Residue replacements in an antibody Fv designed against an acyl carrier protein

The target is an acyl carrier protein from Micrococcales: MSVDTLSTTIRTALAEAGRLKADAREIPADADLYAAGLTSHATVNVVLELEDALDIEIPDELLVKSTFVSVGALHDALEPLVEQ

Starting Fv, with heavy (HC) and light (LC) chains each numbered sequentially: VH: EVQLVESGGGLVQPGGSLRLSCAASGFTFSDDSMNWVRQAPGKGLEWVGEIMDKTDHYTTHYAESVKGRFTISRDDSKNSLYLQMNSLKTEDTAVYYCARIPILLKDYTEEERKMNPWGQGTTVTVSS VL: DIVMTQTPLSLSVTPGQPASISCKSSQSFERRVLQKVLNWVLQKPGQSPQRLIYELSKRDSGVPDRFSGSGSGTDFTLKISRVEAEDVGVYYCMQTLLPYTFGQGTKLEIK

In silico complex, binder last:
């Protein structure tokens, strides 16, 4: 999966389930998603959207708050899990 | 030692108000979500609501049965959790527990994940 | 709201015998991330509740290994391999997707 495609998938999941105060499709890749309104509860729904969209199961060690701190962090965590 | 101690329970008439407090010690209160759970006499457990920590913007969530009537707040400088109960009904009669219920997707240590303290409870009786 | 339905609601067990408590959810927790919201709580007579099992199958500190949790989808089970007198109380399953909900409780007694 290309960098642009994974980034678009992440931003779509955040837009649909993240309940952010800002537009997830426009937020900078290094912006703090929790400062933008993401909560630990909303993050569970983002995980479900991502797993569906990517056809993966996110491993337990990645189901931590730091994984979801930014679009960039989430991209880096998920990139090894998607087939290329 | 991790402890949670509730106070402020009592007898109140329907339509009245009451404020419960929960004093926490032995863990980093400011880093965690806190919950109120109640148990009516002879009944099971019912979640009342939660207040999340600063990194989750102190977001609150409530059971539908109390929404609009109860307000959860916290004071991290005092390691204290509060429950303001307004427009009380007889069905609000219960023992009220404060509890630390770890949430998914926090960066807990294994010891922190295994920490789920409950207080001893404070009794609220709503009766004419 | 996700309804958690426990069976049986009451259980009498001879000491040393196994016990099994079922919990069914009104929504599926088939995904691994969702299974992590499944907990078991014990309230011993005259005491406050205390959690026994978190994240489906993990035991809290001090919980004997005779307690085990398992399940998938909508069906979850708490097993006690050898019931002891100290195990008496009311067992609740609990889920932590908002709003948090408990099962009705299963009262365990010793015959």
């Amino acid at each position: 999966m290309s960098v642009d495609t994974l980034s678009t998938t992440i931003r779509t999941a955040l837009a649909e389930a993240g309940r952010l105060k800002a537009d997830a499709r426009e937020i900078p890749a290094d912006a703090d998603l929790y400062a933008a309104g993401l909560t630990s509860h909303a993050t569970v729904n983002v995980v479900l959207e991502l797993e569906d969209a990517l056809d993966i199961e996110i491993p337990d060690e990645l189901l931590v708050k730091s994984t979801f701190v930014s679009v960039g962090a989430l991209h880096d965590a998920l990139e090894p899990l998607v087939e290329q | 030692e991790v402890q949670l101690v509730e106070s402020g329970g009592g007898l109140v008439q329907p339509g009245g108000s009451l404020r419960l407090s929960c004093a926490a010690s032995g863990f980093t209160f400011s880093d965690d979500s806190m919950n109120w759970v109640r148990q009516a006499p002879g009944k099971g457990l019912e979640w009342v609501g939660e207040i999340m920590d600063k990194t989750d913007h102190y977001t609150t969530h409530y059971a539908e049965s109390v929404k609009g009537r109860f307000t959860i707040s916290r004071d991290d400088s005092k390691n204290s959790l509060y429950l303001q109960m307004n427009s009380l009904k007889t069905e609000d009669t219960a023992v009220y527990y404060c509890a630390r219920i770890p949430i998914l997707l926090k960066d807990y240590t294994e010891e922190e994940r295994k920490m789920n303290p409950w207080g001893q409870g404070t009794t609220v009786t709503v009766s004419s | 709201d996700i309804v958690m339905t426990q069976t049986p609601l009451s259980l009498s067990v001879t000491p040393g015998q196994p016990a099994s408590i079922s919990c069914k959810s009104s929504q599926s927790f088939e995904r691994r991330v969702l299974q992590k919201v499944l907990n078991w709580v014990l309230q011993k007579p005259g005491q406050s509740p205390q959690r026994l099992i978190y994240e489906l199958s993990k035991r809290d500190s001090g919980v004997p290994d005779r307690f085990s949790g398992s399940g998938s989808g909508t069906d979850f089970t708490l097993k006690i391999s050898r019931v002891e007198a100290e195990d008496v109380g009311v067992y609740y399953c609990m889920q932590t997707l908002l709003p948090y909900t408990f099962g009705q409780g299963t009262k365990l007694e010793i015959k």

All structures and changes in binding described here come from computation, not experiment.

1. With HC Ile103 to Tyr and LC Arg31 to Met, the candidate is predicted to bind less tightly than the template (the best design so far, here the starting Fv). LC Met31 still touches target Leu48 but loses arginine's hydrogen bond to that backbone and its salt bridges to target Glu51 and Asp52. These losses may outweigh a new hydrogen bond from HC Tyr103 to target Lys65. Neither replacement is kept.

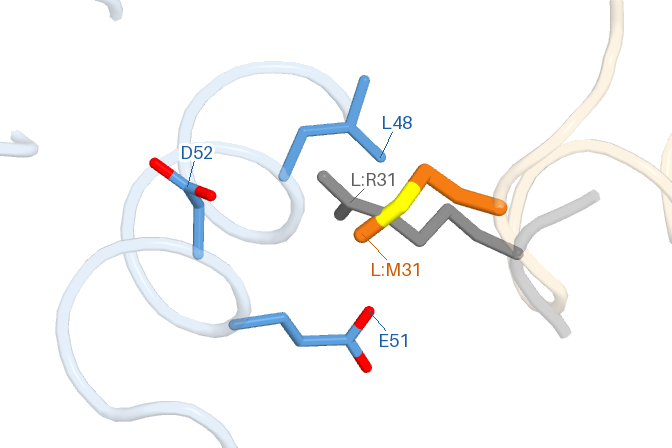
LC Arg31 to Met beside target Leu48, Glu51 and Asp52, with the old side chain gray, the new one orange and target residues blue. The close-ups each come from a single predicted structure, whose polar contacts are dashed; the text goes by what most predictions agree on, which may be fewer bonds.

2. Relative to the template, HC Leu105 to Ile is predicted to improve binding. The residue keeps target Thr43 and Val44, trades Leu63 for Val64 and Lys65, and gains a hydrogen bond from its backbone to Ser40. Because the two side chains are hydrophobic isomers, shape is the likely cause. This candidate becomes the template.

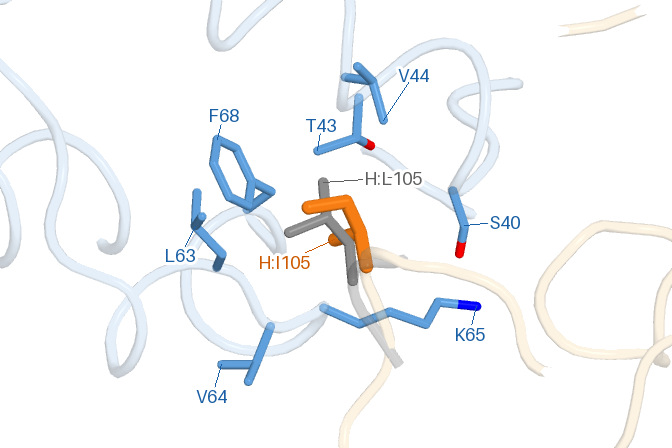
HC Leu105 to Ile among target Ser40, Thr43, Val44, Leu63, Val64 and Lys65.

3. The prediction flags HC Asp32 to Ser as probably indistinguishable from the template. Neither side chain makes a lasting contact with the target, which is consistent with a charge that contributes little. The template is unchanged.

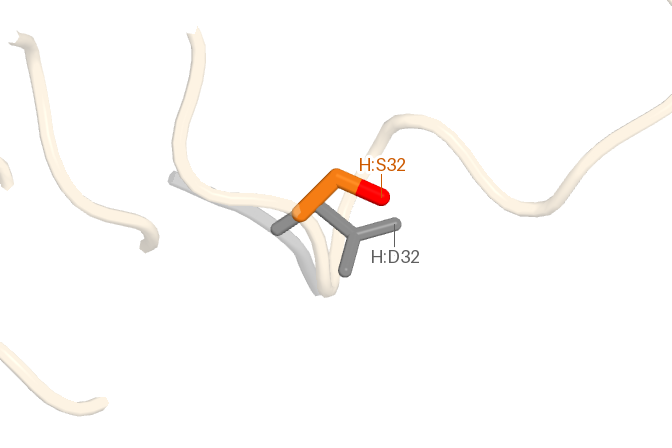
HC Asp32 to Ser, with no target residue near enough to draw.

4. Modelling suggests that HC Met52 to Leu, HC Asp53 to Thr, HC Asp107 to Ile and LC Tyr100 to Thr together hinder recognition. HC Leu52 stays against target His41, but the small LC Thr100 no longer reaches it. HC Ile107 loses aspartate's hydrogen bond to the target Lys65 backbone, while HC Thr53 gains a bond to that lysine. No single cause can be separated, and the set is dropped.

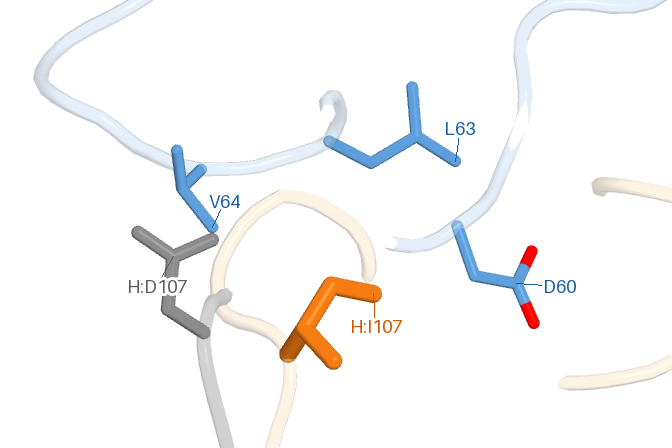
HC Asp107 to Ile near target Asp60, Leu63 and Val64, with the old binder overlaid on the new pose.

5. For LC Lys36 to Asn, the predicted binding outlook is negative. Lysine forms a salt bridge with target Asp60, whereas the shorter, neutral asparagine makes no stable contact. LC Arg32 also loses its hydrogen bond to the target Ile58 backbone. The charge pair appears useful, and lysine stays.

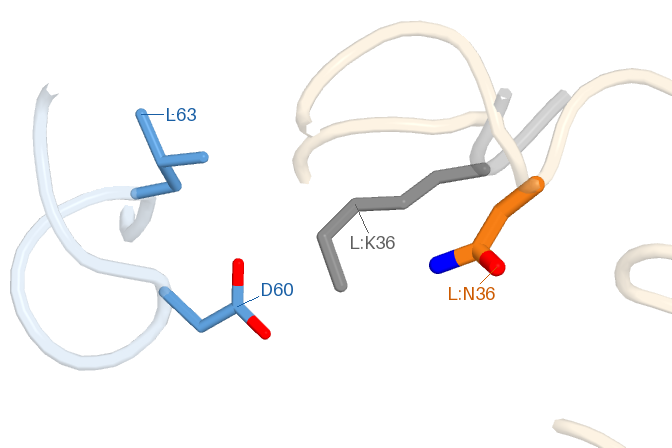
LC Lys36 to Asn near target Asp60 and Leu63.

6. Evaluated together, HC Asp56 to Ser and LC Val33 to Tyr give far weaker computed binding. HC Asp56 rests against target Thr39, hydrogen-bonds to the side chain and backbone of Ser40, and pairs with Lys65; serine offers only a hydrogen bond to Lys65. LC Tyr33 touches target Val47 and Leu63, as valine does. Either the lost polar network or the added bulk could be responsible, and neither replacement is kept.

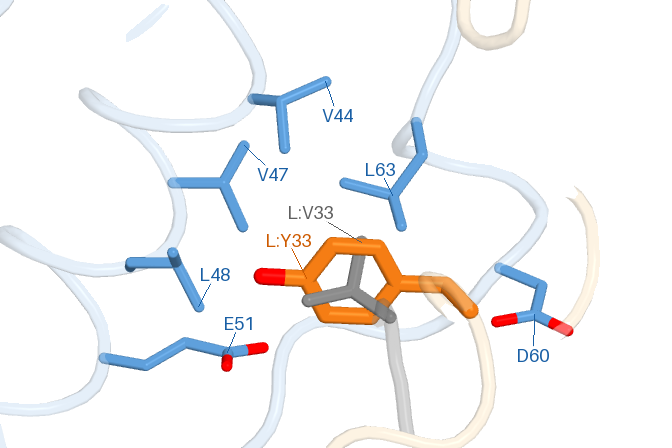
LC Val33 to Tyr among target Val44, Val47, Leu48, Glu51, Asp60 and Leu63.

7. Following HC Asp53 to Glu, HC Leu104 to Arg, HC Asp107 to Glu and HC Arg113 to Phe, the candidate is expected to bind less tightly. HC Glu107 touches target Lys65 without bonding to its backbone, and the other new side chains find no steady partner. The HC Asp56 salt bridge to target Lys65 and the HC Ile105 bond to target Ser40 also disappear, suggesting indirect disruption. The template stands.

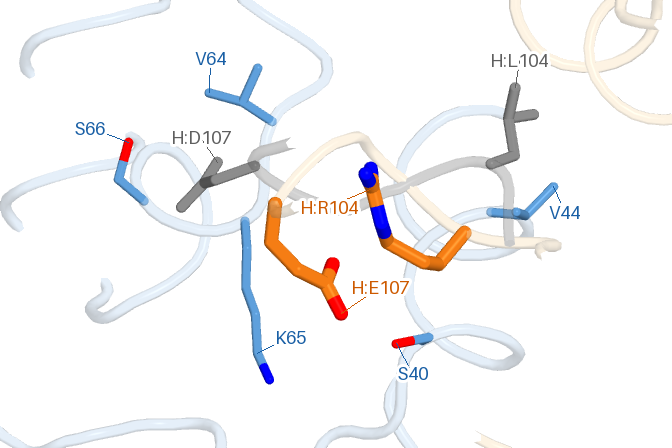
HC Asp107 to Glu and HC Leu104 to Arg near target Ser40, Val44, Val64, Lys65 and Ser66.

8. Compared with the template, a candidate carrying HC Asp56 to Ile, HC His57 to Ser, HC Asp107 to Ala and LC Arg32 to Ile is predicted to bind about the same. Hydrogen bonds to target Tyr34, Ser40 and Lys65 vanish, as do salt bridges to Glu57, Asp60 and Lys65. New packing may compensate: HC Ile56 lies against target Gly37 and Thr39, LC Ile32 against Glu57 and Asp60, and HC Ile105 reaches Phe68. The set is not adopted.

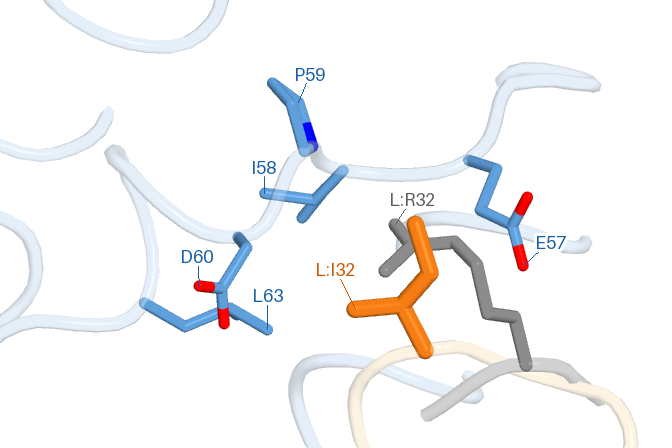
LC Arg32 to Ile beside target Glu57, Ile58, Pro59, Asp60 and Leu63.

9. The combination of HC Arg113 to Glu, LC Arg32 to Asn, LC Leu34 to Asp and LC Lys36 to Thr is flagged by the prediction as probably far looser than the template. The altered LC positions all disengage, giving up salt bridges to target Glu57 and Asp60 and hydrophobic contact with Leu48. HC residue 113 has no stable contact in either form. Making the LC loop more negative plausibly suits this acidic surface poorly. Nothing is retained.

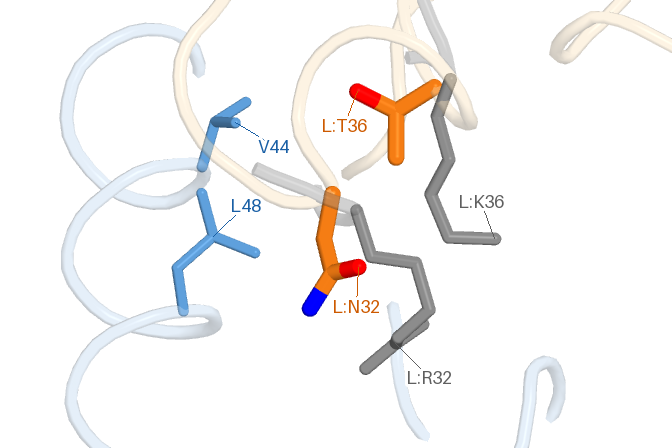
LC Arg32 to Asn and LC Lys36 to Thr with target Val44 and Leu48, the old binder overlaid on the new pose.

10. Modelling suggests that HC Asp107 to Ile alone hinders recognition. Aspartate touches target Val64 and accepts a hydrogen bond from the Lys65 backbone; isoleucine does neither. Bonds from HC Thr55 to target Lys65 and HC Ile105 to target Ser40 are also lost. Since candidate 8 tolerates alanine and similar losses, the cost may reflect isoleucine's bulk or a lack of compensating changes. Aspartate stays.

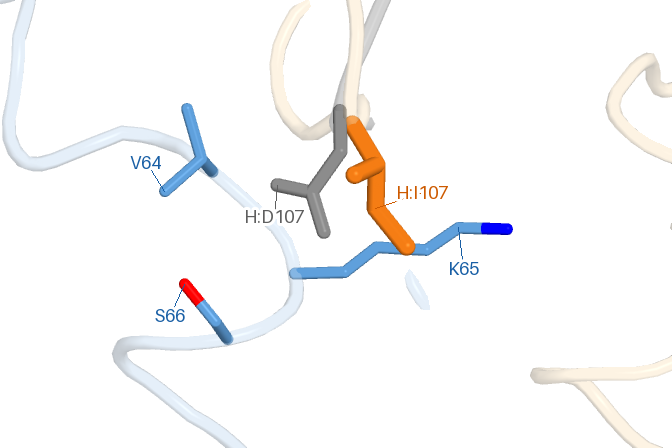
HC Asp107 to Ile near target Val64, Lys65 and Ser66.

11. For HC Leu104 to Phe with HC Ile105 to Phe, the predicted outlook is positive. HC Phe104 settles against target Leu63, which leucine only grazes. HC Phe105 keeps the backbone bond to target Ser40 and extends its packing to Val47, Leu63 and Phe68. The larger rings probably cover this hydrophobic patch more fully, although their contributions cannot be separated. Both enter the template, despite the loss of polar links from HC Asp56 and HC Asp107 to target Lys65.

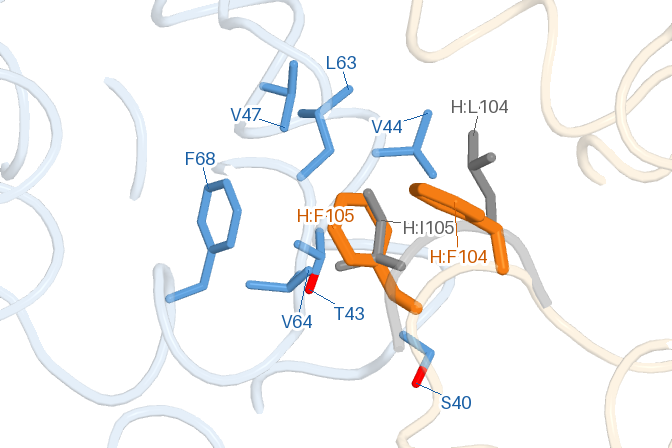
HC Leu104 to Phe and HC Ile105 to Phe among target Ser40, Thr43, Val44, Val47, Leu63, Val64 and Phe68.

12. Evaluated as a set, HC Asp56 to Leu, HC Ile103 to Val, HC Phe105 to Asn and LC Arg32 to Gly give far weaker predicted binding. HC Asn105 leaves the hydrophobic patch, LC Gly32 loses arginine's hold around target Glu57 and Asp60, and HC Leu56 lacks the hydrogen bonds to target Ser40. HC Val103 only brushes target His41. The binder shifts position, perhaps because several anchors go at once, and the set is discarded.

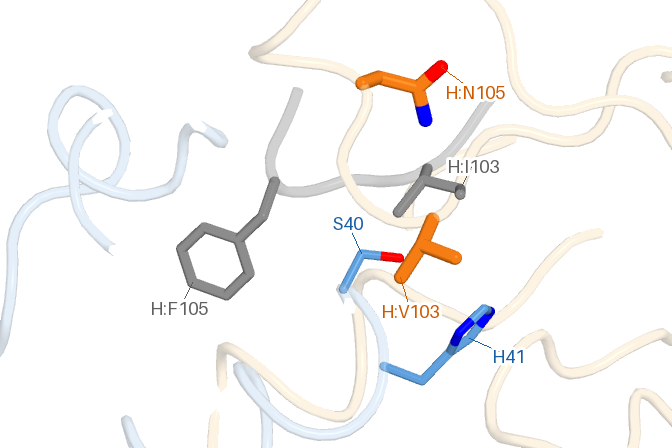
HC Phe105 to Asn and HC Ile103 to Val near target Ser40 and His41, with the old binder overlaid on the new pose.

13. With HC Asp32 to Ser, LC Arg32 to Leu, LC Val37 to Gln and LC Leu38 to Ile, the candidate is expected to bind more tightly. LC Leu32 gives up the salt bridges but keeps its backbone bond to target Glu57 and its packing against Asp60 and Leu63. The other replacements make little or no contact, while the unchanged HC Tyr108 now meets target Val64 and Lys65. The contacts do not clearly explain the gain. All four replacements pass into the template.

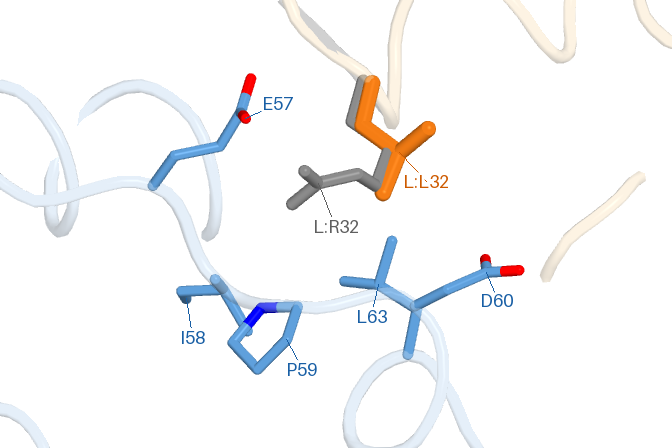
LC Arg32 to Leu beside target Glu57, Ile58, Pro59, Asp60 and Leu63.

14. Relative to the template, HC Lys106 to Gln is predicted to bind about the same. Both residues merely skim target Ser40, so the charge seems to matter little here. Lysine is retained.

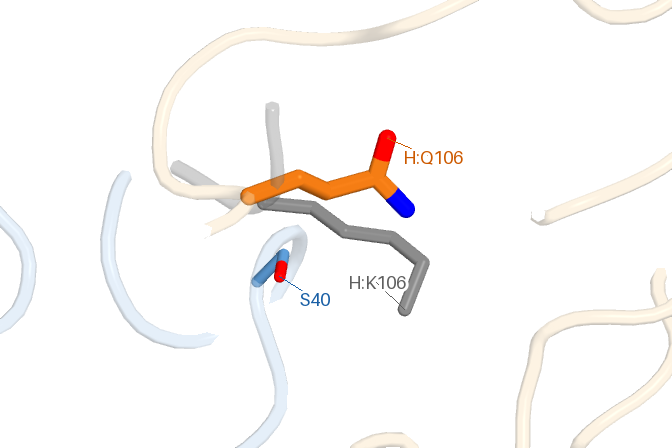
HC Lys106 to Gln near target Ser40.

15. The prediction flags HC Glu50 to Gln as probably on a par with the template. Glutamine loses the packing against target His41 but preserves the hydrogen bond, suggesting that a neutral polar partner suffices. The template keeps glutamate.

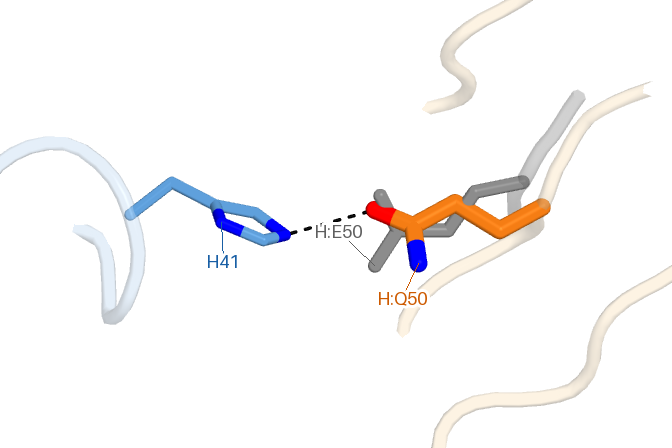
HC Glu50 to Gln beside target His41.

16. Modelling suggests that LC Arg31 to Lys leaves recognition essentially unchanged. Lysine keeps the contact with target Leu48 and the salt bridge to Glu51, though not the Asp52 bridge or the bond to the Leu48 backbone. Read alongside candidate 1, this suggests that positive charge matters more than which residue supplies it. Arginine remains.

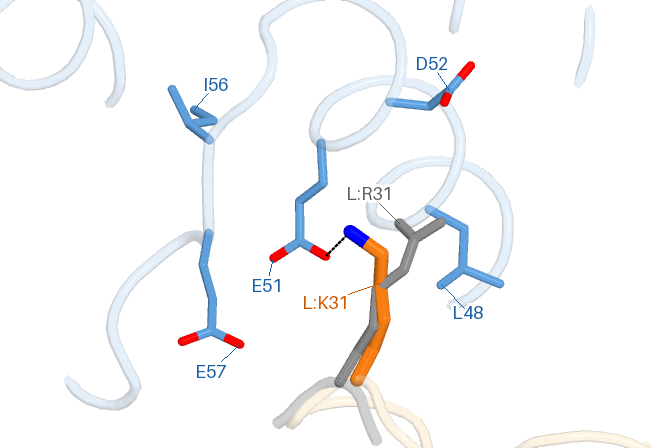
LC Arg31 to Lys near target Leu48, Glu51, Asp52, Ile56 and Glu57.

17. For HC Phe105 to Leu with HC Tyr108 to Val, the predicted outlook is negative. HC Leu105 touches target Thr43, Leu63 and Val64 but loses Val44, Val47, Phe68 and the bond to Ser40. HC Val108 keeps target Lys65 and releases Val64. The smaller side chains probably cover less of the surface, and neither is adopted.

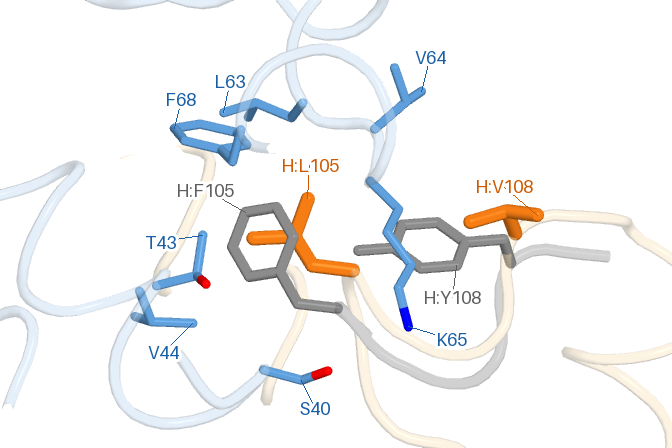
HC Phe105 to Leu and HC Tyr108 to Val among target Ser40, Thr43, Val44, Leu63, Val64, Lys65 and Phe68.

The best design overall is candidate 13, which has a confidently modelled interface and is predicted to bind far better than the starting Fv. It carries HC Ser32, Phe104 and Phe105, and LC Leu32, Gln37 and Ile38.

Final sequence: VH: EVQLVESGGGLVQPGGSLRLSCAASGFTFSDSSMNWVRQAPGKGLEWVGEIMDKTDHYTTHYAESVKGRFTISRDDSKNSLYLQMNSLKTEDTAVYYCARIPIFFKDYTEEERKMNPWGQGTTVTVSS VL: DIVMTQTPLSLSVTPGQPASISCKSSQSFERLVLQKQINWVLQKPGQSPQRLIYELSKRDSGVPDRFSGSGSGTDFTLKISRVEAEDVGVYYCMQTLLPYTFGQGTKLEIK

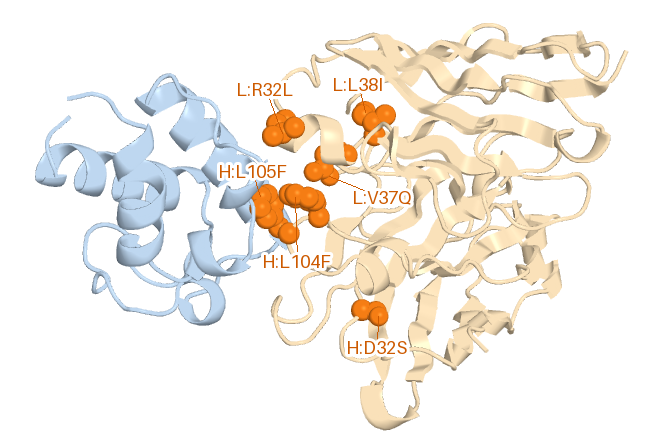
The final complex, with the target pale blue, the binder pale orange and side chains that differ from the start shown as orange spheres.

Against this target, the predictions favor a large hydrophobic residue at HC 105, covering target Thr43, Val44, Val47, Leu63 and Phe68 while its backbone bonds to Ser40. The best arrangement tried has phenylalanine there, flanked by HC Phe104 and HC Tyr108. Target His41 is surrounded by HC Met52, HC Ile103, LC Leu98 and LC Tyr100, with glutamate or glutamine at HC 50 supplying a hydrogen bond. HC Asp56 and HC His57 add bonds to target Ser40 and Tyr34, although these appear replaceable in at least one combination.

In the light chain, the predictions favor arginine or lysine at LC 31 facing target Glu51, lysine at LC 36 facing target Asp60, and aliphatic residues at LC 33 and LC 34 against target Val47 and Leu48. LC 32 need not be charged, since leucine or isoleucine maintains contact. The predictions disfavor isoleucine at HC 107 and asparagine at LC 36. On the less direct evidence of combined replacements, they also disfavor shrinking HC 105 or making it polar, shortening LC 32 until it loses contact, and bringing negative charge toward the target's acidic edge.